# Substitutions in an antibody Fv against a bacterial transposase

The target was a transposase from Acetobacteraceae, or possibly one domain of it.

Target sequence: MGHNYAKPLTSGQKMERLLGRIPPSWHVVMERLAGDAMWRALAHAPGQNGAWSDPHPDPADALEDSWRRNRTVAV

Starting antibody Fv: VH: QVQLVQSGAEVKKPGASVKVSCKAFGYTFTSYYLHWVRQAPGQGLEWVGWIKPDSGRTNYAQKFQGRVTMTRDTSISTAYMELSRLRSDDTAVYYCARELEADPGIYALGYWGQGTMVTVSS VL: DIQMTQSPSSVSASVGDRVTIACRASQSVKKELNWYQQRPGKAPQLLIYAASDLHSGVPSRFSGSGSGTDFTLTINSLQPEDFATYYCQQDYLIPETFGGGTKLEIK

In silico complex, binder last:
């Protein structure tokens, strides 16, 4: 792969990268929002509430949003 | 070429606030997370937080929560970091830095501004 | 917070030497470990990300290895421009944290 401007990653490729980062013990929930083809995601450590993502057309981008908000050392 | 150009040096008194700007050139400003990192004189690097410019969403290191606010103006491709209730140990060079890739999974800081010295003294 | 401990804190070396810098995390960061170079008076520059991947334009004399808690930066055949301070950084969990730095000085 040459540059970041190479062929865009598919949603599946984005998900694969995120699964490599997210601890396997974390809970992941994906929700499709009716009426606008949008997704929300929640990725959180066991025993933590965690923050949901903002809505996003690509479910992988929703998952990354939630992961980035919640990827803290245990509170 | 990707370039981040920061505002000039600031001298502040304890208790004041400072707002540092970071103007982005050469890429789609809204596509990349932008981080703020500081370095006290003669010391190492300390992460302050990030902002995602499309949404304005932020995340701050807990030690700065309540004193730092990161914002942006997408019409001029500019990010801001404001630190309030300054004290002498906030004296540092403040850097903005962009993540290497827009796609998920790589969060390393590939491009850095030149730094803004903030001096807090009586 | 994940503590990042670098060793040594400083090293004196000559042009042509091989130098190894260690970084240890207080808990696993998988391979989410980056290395930066900072020359005096300049902003840091990314050298290595994901433990072992060279950033574009970085000379092949730089290499990184490790996963989990123990990581190394190796510089083969030091050049005059390599005399700088080196920082490791984990970007696995927030707050992202840096090692204390290793200052590489000319002998």
């Amino acid at each position: 792969m040459g540059h970041n401007y190479a062929k865009p990653l598919t949603s599946g490729q984005k998900m694969e990268r995120l699964l490599g980062r997210i601890p396997p013990s974390w809970h992941v929930v994906m929700e499709r929002l009716a009426g606008d083809a949008m997704w929300r995601a929640l990725a959180h450590a066991p025993g933590q509430n965690g923050a949901w993502s903002d809505p996003h057309p690509d479910p992988a981008d929703a998952l990354e949003d939630s992961w980035r908000r919640n990827r803290t050392v245990a509170v | 070429q990707v370039q981040l150009v920061q505002s000039g040096a600031e001298v502040k008194k304890p208790g004041a606030s400072v707002k540092v700007s970071c103007k982005a050139f050469g890429y789609t400003f809204t596509s990349y997370y932008l981080h703020w990192v500081r370095q006290a004189p003669g010391q190492g690097l300390e992460w302050v937080g990030w902002i995602k410019p499309d949404s304005g969403r932020t995340n701050y290191a807990q030690k700065f929560q309540g004193r730092v606010t990161m914002t942006r103006d997408t019409s001029i491709s500019t990010a801001y970091m404001e630190l309030s209730r300054l004290r002498s140990d906030d004296t540092a060079v403040y850097y903005c830095a962009r993540e290497l890739e827009a796609d998920p999974g790589i969060y390393a800081l590939g491009y850095w501004g030149q730094g803004t010295m903030v001096t807090v003294s009586s | 917070d994940i503590q990042m401990t670098q060793s040594p804190s400083s090293v004196s070396a000559s042009v042509g030497d091989r130098v190894t810098i260690a970084c240890r995390a207080s808990q696993s960061v998988k391979k989410e470990l980056n290395w930066y170079q900072q020359r005096p008076g300049k902003a840091p520059q990314l050298l290595i990300y994901a433990a072992s991947d060279l950033h574009s334009g970085v000379p092949s004399r730089f290499s990184g290895s490790g996963s989990g808690t123990d990581f190394t930066l190796t510089i083969n055949s030091l050049q005059p421009e390599d005399f700088a301070t080196y920082y490791c950084q984990q970007d696995y969990l927030i707050p992202e944290t840096f090692g204390g730095g290793t200052k590489l000085e000319i002998k």

The site was largely helical and rich in arginine, with target R17 and R21 on one stretch and E64, W67, R68 and R69 on another, followed by a loop bearing R71, T72 and V73. Below, binder residues are labelled heavy or light, and unlabelled residues belong to the target. Numbering is sequential along each chain. All structures and outcomes were computed, not measured, and real binding may differ.

## Trial 1: heavy Y33D/P104V and light K30Q

In the starting design, the first reference, heavy Y33 lay against R68, heavy P104 contacted K14, R17, L18 and E64, and light K30 hydrogen-bonded to the backbone of G20 and R21. Following these substitutions, the predicted complex was less stable. Heavy D33 formed a salt bridge with R68 and heavy V104 kept the proline's neighbours, but light Q30 lost the hydrogen bonds. No single substitution could be blamed.

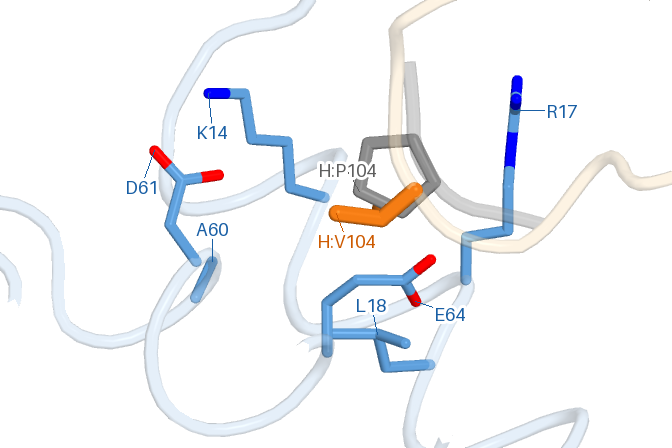
Heavy P104V near target K14, R17, L18 and E64, with the old side chain gray, the new one orange and target residues blue. These views use one predicted model apiece and draw its polar contacts as dashes; the text follows the consensus of the predictions, so the two can differ.

## Trial 2: heavy E101L/P104R and light L93I

Heavy E101 had a salt bridge with R17, heavy P104 sat beside K14 and L18, and light L93 covered R71, T72 and V73. With these substitutions, the modelled interaction was severely undermined. No reliable arrangement of the complex emerged. Removing an acid and adding an arginine near K14 and R17 may have caused repulsion.

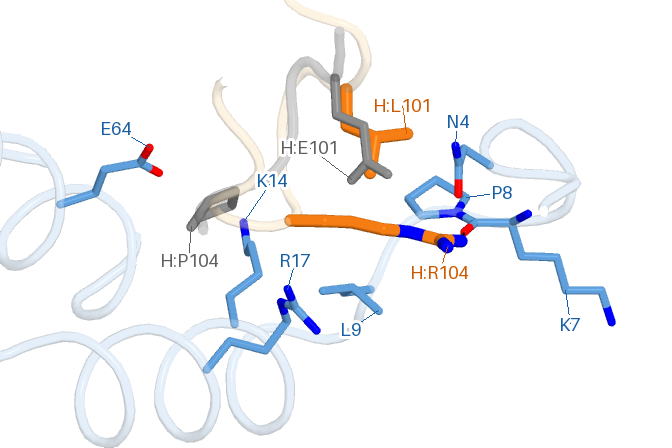
Heavy E101L/P104R with target L9, K14, R17 and E64.

## Trial 3: light L93F

Next came a lone substitution of light L93, the leucine against R71, T72 and V73. It hurt predicted binding. The phenylalanine kept only V73, and light K30 lost its hydrogen bonds, although light I2 gained contact with V73. The rigid ring probably fitted this loop less well.

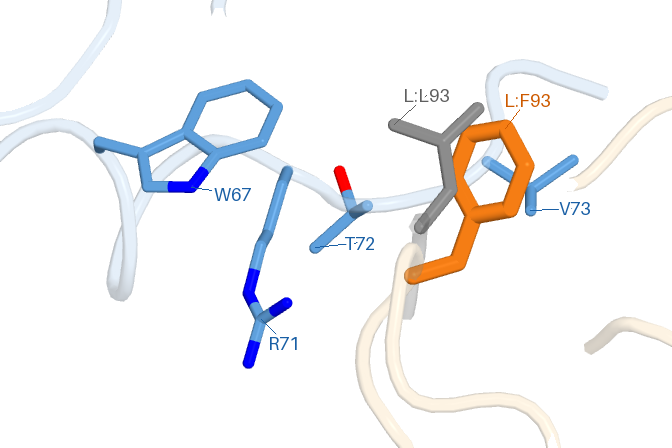
Light L93F with target R71, T72 and V73.

## Trial 4: heavy Y33H/R98I and light Y92P

Heavy Y33 rested on R68, heavy R98 had no lasting target contact, and the backbone of light Y92 hydrogen-bonded to R71. After the substitutions, the computed complex was much less stable. Heavy H33 still held R68, but light P92 lost the bond to R71. Proline restricts the backbone and may have distorted CDR-L3, though the heavy substitutions could also have contributed.

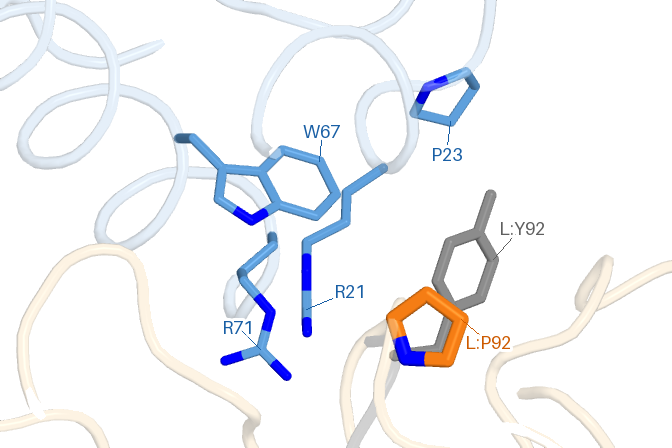
Light Y92P with target R21, P23, W67 and R71.

## Trial 5: light D91R

Light D91 formed a salt bridge with R21 and backbone hydrogen bonds to R21 and R71. Due to this substitution, the predicted interaction was greatly weakened. The binder could no longer be placed with confidence. A long, positive side chain between target arginines probably brought both repulsion and crowding.

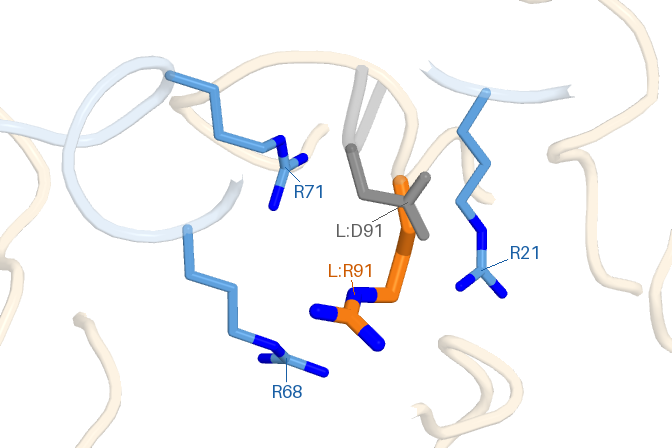
Light D91R with target R21, R68 and R71.

## Trial 6: heavy W50L/S55Y and light K30E

Heavy W50 leaned on R68, heavy S55 had no regular partner, and light K30 bonded to the backbone of G20 and R21. This set badly hurt predicted binding. The binder's position became uncertain, leaving no contacts to explain the result.

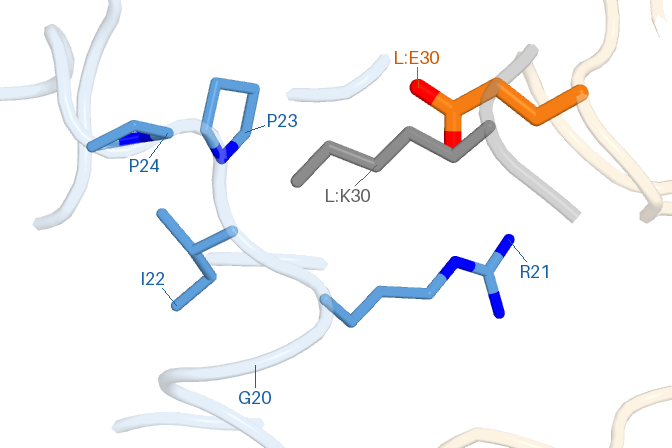
Light K30E with target G20, R21 and P23.

## Trial 7: heavy E101Q

Heavy E101 was paired with R17. Following its replacement by glutamine, the modelled complex was less stable. The salt bridge disappeared, as did the backbone hydrogen bond from heavy P104 to R17. Glutamine is similar in size but neutral, so the charge probably mattered in this reference.

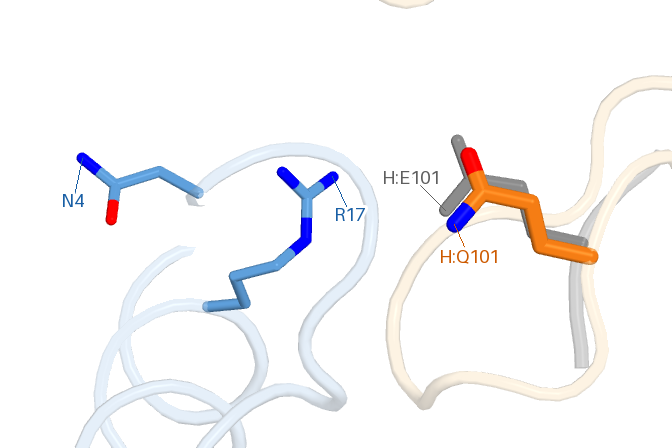
Heavy E101Q with target N4 and R17.

## Trial 8: heavy D103E/G105E and light Y92W

Heavy D103 touched L9, while the backbones of heavy G105 and light Y92 bonded to R21 and R71, respectively. These substitutions strongly undermined the computed interaction. No dependable structure resulted. All three added bulk, so crowding was a possible cause.

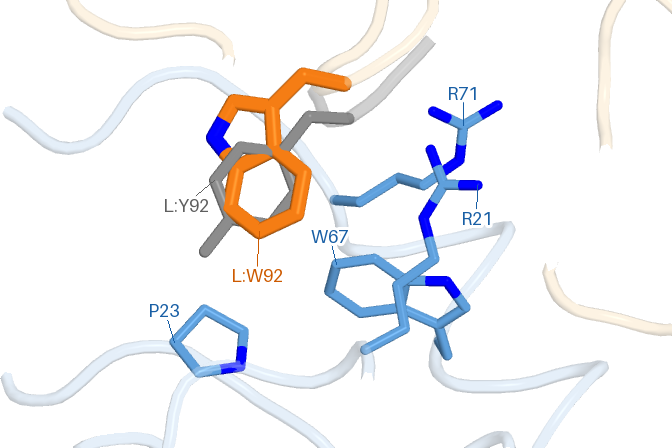
Light Y92W with target R21, P23, W67 and R71.

## Trial 9: heavy R57S/P104L and light Y92F

Heavy R57 paired with target D54 and lay against R69, heavy P104 nestled among K14, L18 and E64, and light Y92 bonded to R71. Together, the substitutions hurt expected binding. Light F92 gained contact with R21 and W67, but heavy L104 shifted to L9, and the salt bridges to target D54 and R17 vanished. The losses may have outweighed the new packing.

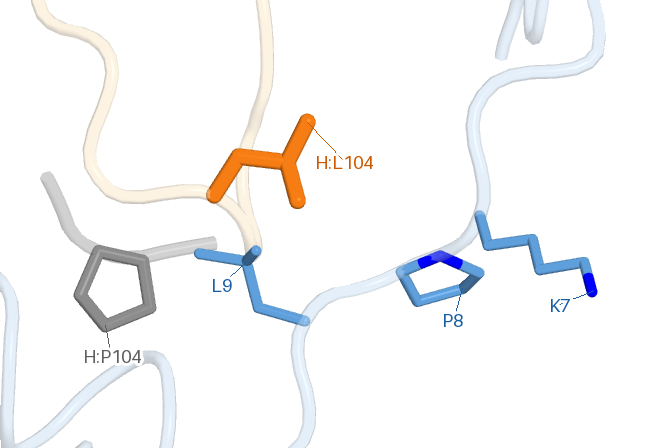
Heavy P104L near target K7, P8 and L9, with the old binder overlaid on the new pose.

## Trial 10: heavy P104L and light Y92F/L93F

Heavy P104 again started against K14, L18 and E64, light Y92 at R71, and light L93 along R71 to V73. Following the substitutions, the predicted complex lost stability. Heavy L104 moved to L9, heavy E101 released R17, and light I94 lost its backbone bond to V73. The repeated shift suggested that leucine fitted the proline's place poorly, although it was never tested alone.

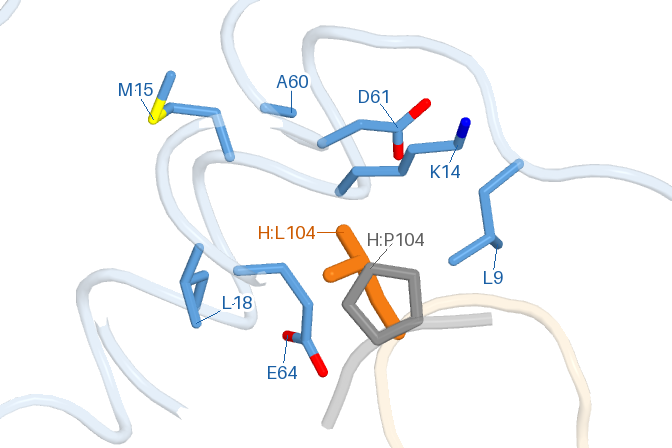
Heavy P104L with target L9, K14, L18 and E64.

## Trial 11: heavy Y33I/N59S/R98Y

Heavy Y33 lay on R68, heavy N59 only grazed R68 and R69, and heavy R98 made no persistent contact. Owing to these substitutions, the modelled interaction was sharply weakened. The complex had no trustworthy geometry. As in trial 4, heavy Y33 and heavy R98 changed together, so their roles could not be separated.

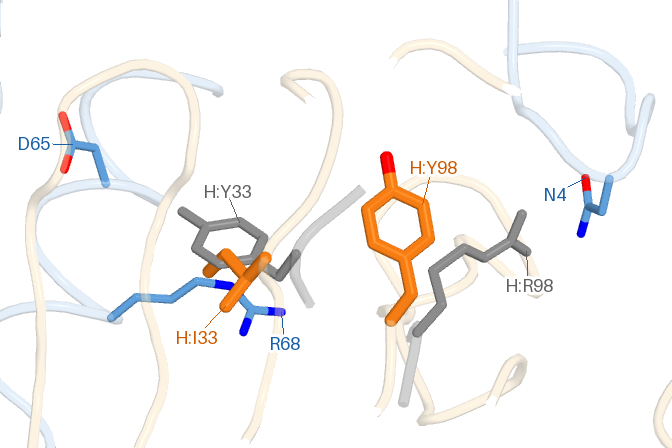
Heavy Y33I/R98Y with target N4, D65 and R68.

## Trial 12: heavy N59W/P104V and light L93F

Heavy N59 skimmed R68 and R69, heavy P104 contacted K14, R17, L18 and E64, and light L93 spanned R71 to V73. This combination helped predicted binding and became the reference.

Heavy W59 lay against R69 and T72 and hydrogen-bonded to the R69 backbone. Heavy V104 touched L9 and R17, and light F93 touched V73, while heavy E101 lost its salt bridge. Tryptophan offers a broad surface and a hydrogen-bond donor, making it a plausible source of the gain, especially as the other two substitutions had appeared in poorer designs. No trial isolated it, however.

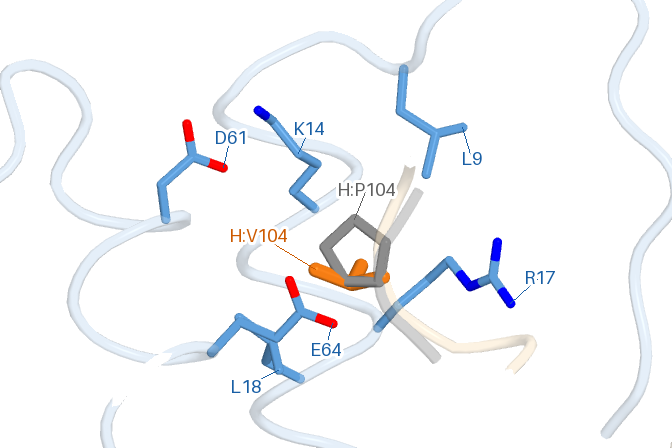
Heavy P104V with target L9, K14, R17 and L18.

## Trial 13: heavy V104P and light E32Q/D91Y

In the new reference, heavy V104 touched L9 and R17, light E32 had a salt bridge with R21, and the light D91 backbone bonded to R71. After these substitutions, the computed complex was far less stable. Its arrangement was unresolved. Proline had been tolerated at heavy 104 before, so suspicion fell on the removal of both light-chain acids near the target's arginines.

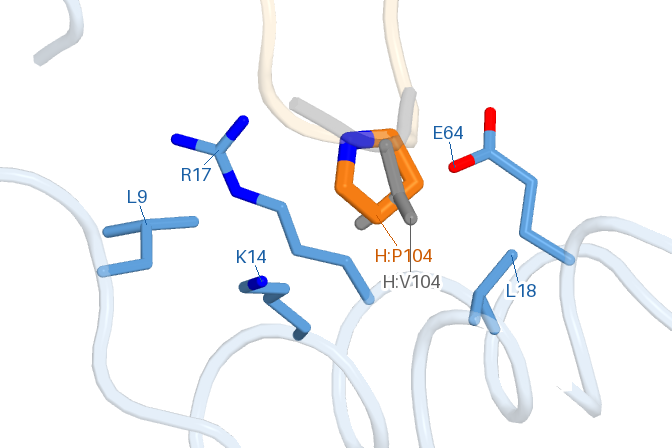
Heavy V104P with target L9, K14, R17 and L18.

## Trial 14: heavy R57Y

Heavy R57 formed a salt bridge with target D54 but also pressed against the positive R69. Due to this substitution, the predicted interaction was reinforced, and the design became the reference. Heavy Y57 kept the R69 contact, while heavy K52 gained salt bridges with target D54 and D65, though it now lay near R69 itself. Tyrosine probably preserved the packing with less repulsion and let the lysine take over the charge pairing.

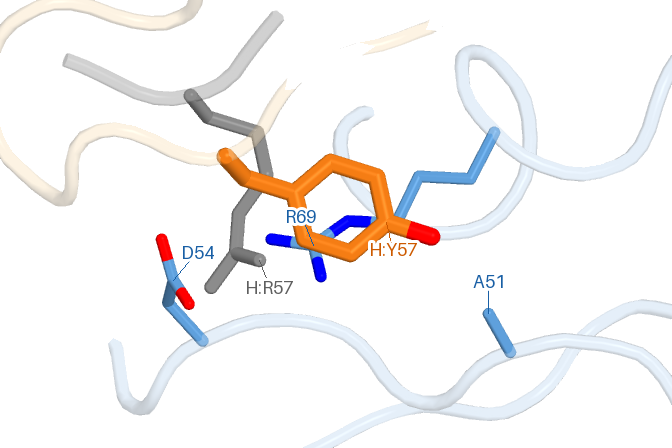
Heavy R57Y with target A51, D54 and R69.

## Trial 15: heavy W50Y/L100T/D103S

Heavy W50 rested on R68 and R69, heavy L100 had no consistent contact, and heavy D103 brushed L9 and K14. These substitutions helped modelled binding, and all three entered the reference. Heavy S103 hydrogen-bonded to R17 and heavy V104 reached L18. Heavy Y50 made only glancing contact, heavy T100 still had no partner, and heavy Y107 let go of R21 and W67. A better seating of CDR-H3 might explain the gain, but the credit could not be divided.

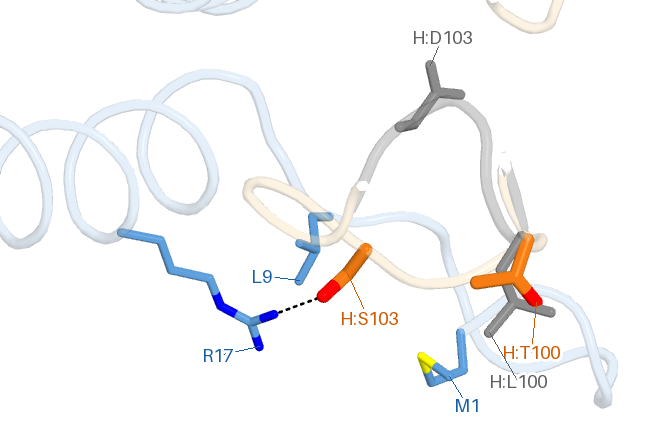
Heavy L100T/D103S near target M1, L9 and R17, with the old binder overlaid on the new pose.

## Trial 16: heavy D54S

Heavy D54 sat near a like charge, target D54. Following the substitution, the predicted complex was about equally stable, and the reference was kept. Serine removed the charge conflict but found no partner, while heavy K52 gained a hydrogen bond to H56 and lost packing against D65. The repulsion may have cost little.

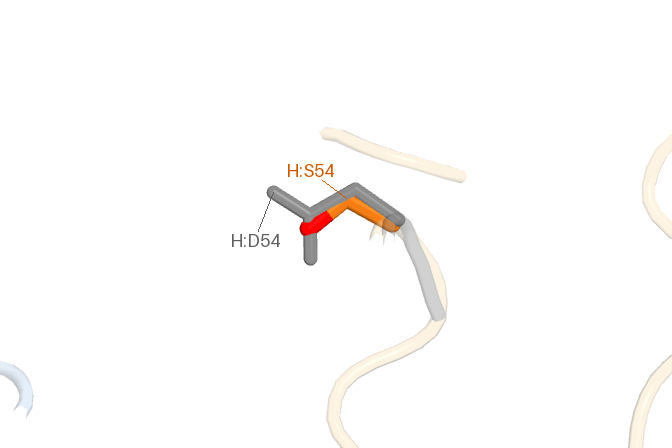
Heavy D54S, with no target residue near enough to be drawn.

## The resulting design

The best design came from trial 15 and was predicted to bind far better than the start. It carried heavy W50Y/R57Y/N59W/L100T/D103S/P104V and light L93F.

Final sequence: VH: QVQLVQSGAEVKKPGASVKVSCKAFGYTFTSYYLHWVRQAPGQGLEWVGYIKPDSGYTWYAQKFQGRVTMTRDTSISTAYMELSRLRSDDTAVYYCARETEASVGIYALGYWGQGTMVTVSS VL: DIQMTQSPSSVSASVGDRVTIACRASQSVKKELNWYQQRPGKAPQLLIYAASDLHSGVPSRFSGSGSGTDFTLTINSLQPEDFATYYCQQDYFIPETFGGGTKLEIK

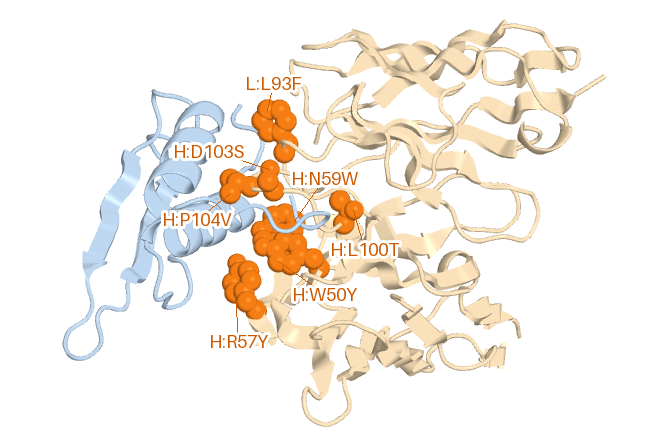
The final complex, with the target pale blue, the binder pale orange and the substituted side chains as orange spheres.

## What this target wanted from a binder

The predictions favored acids facing the target's arginines: heavy E99 at R68, light E32 at R21 and light E96 at R71. The backbone of light D91, Y92 and I94 also held R71, and heavy Y33 and Y107 lay against R68. Many of these positions were never varied alone, so their importance was inferred from contacts.

Around R69, the predictions favored neutral aromatics, with tyrosine at heavy 57 and tryptophan at heavy 59. Near K14, R17 and L18, the best design used compact side chains, a polar serine at heavy 103 and a hydrophobic valine at heavy 104. Light F93 may simply have been carried along, since alone it lowered predicted binding.

The clearest thing to avoid was arginine at light 91, and neutralizing heavy E101 was unfavorable in the starting design. Less certainly, because they came in combinations, the predictions disfavored leucine or arginine at heavy 104, proline at light 92, and the joint loss of the acids at light 32 and 91.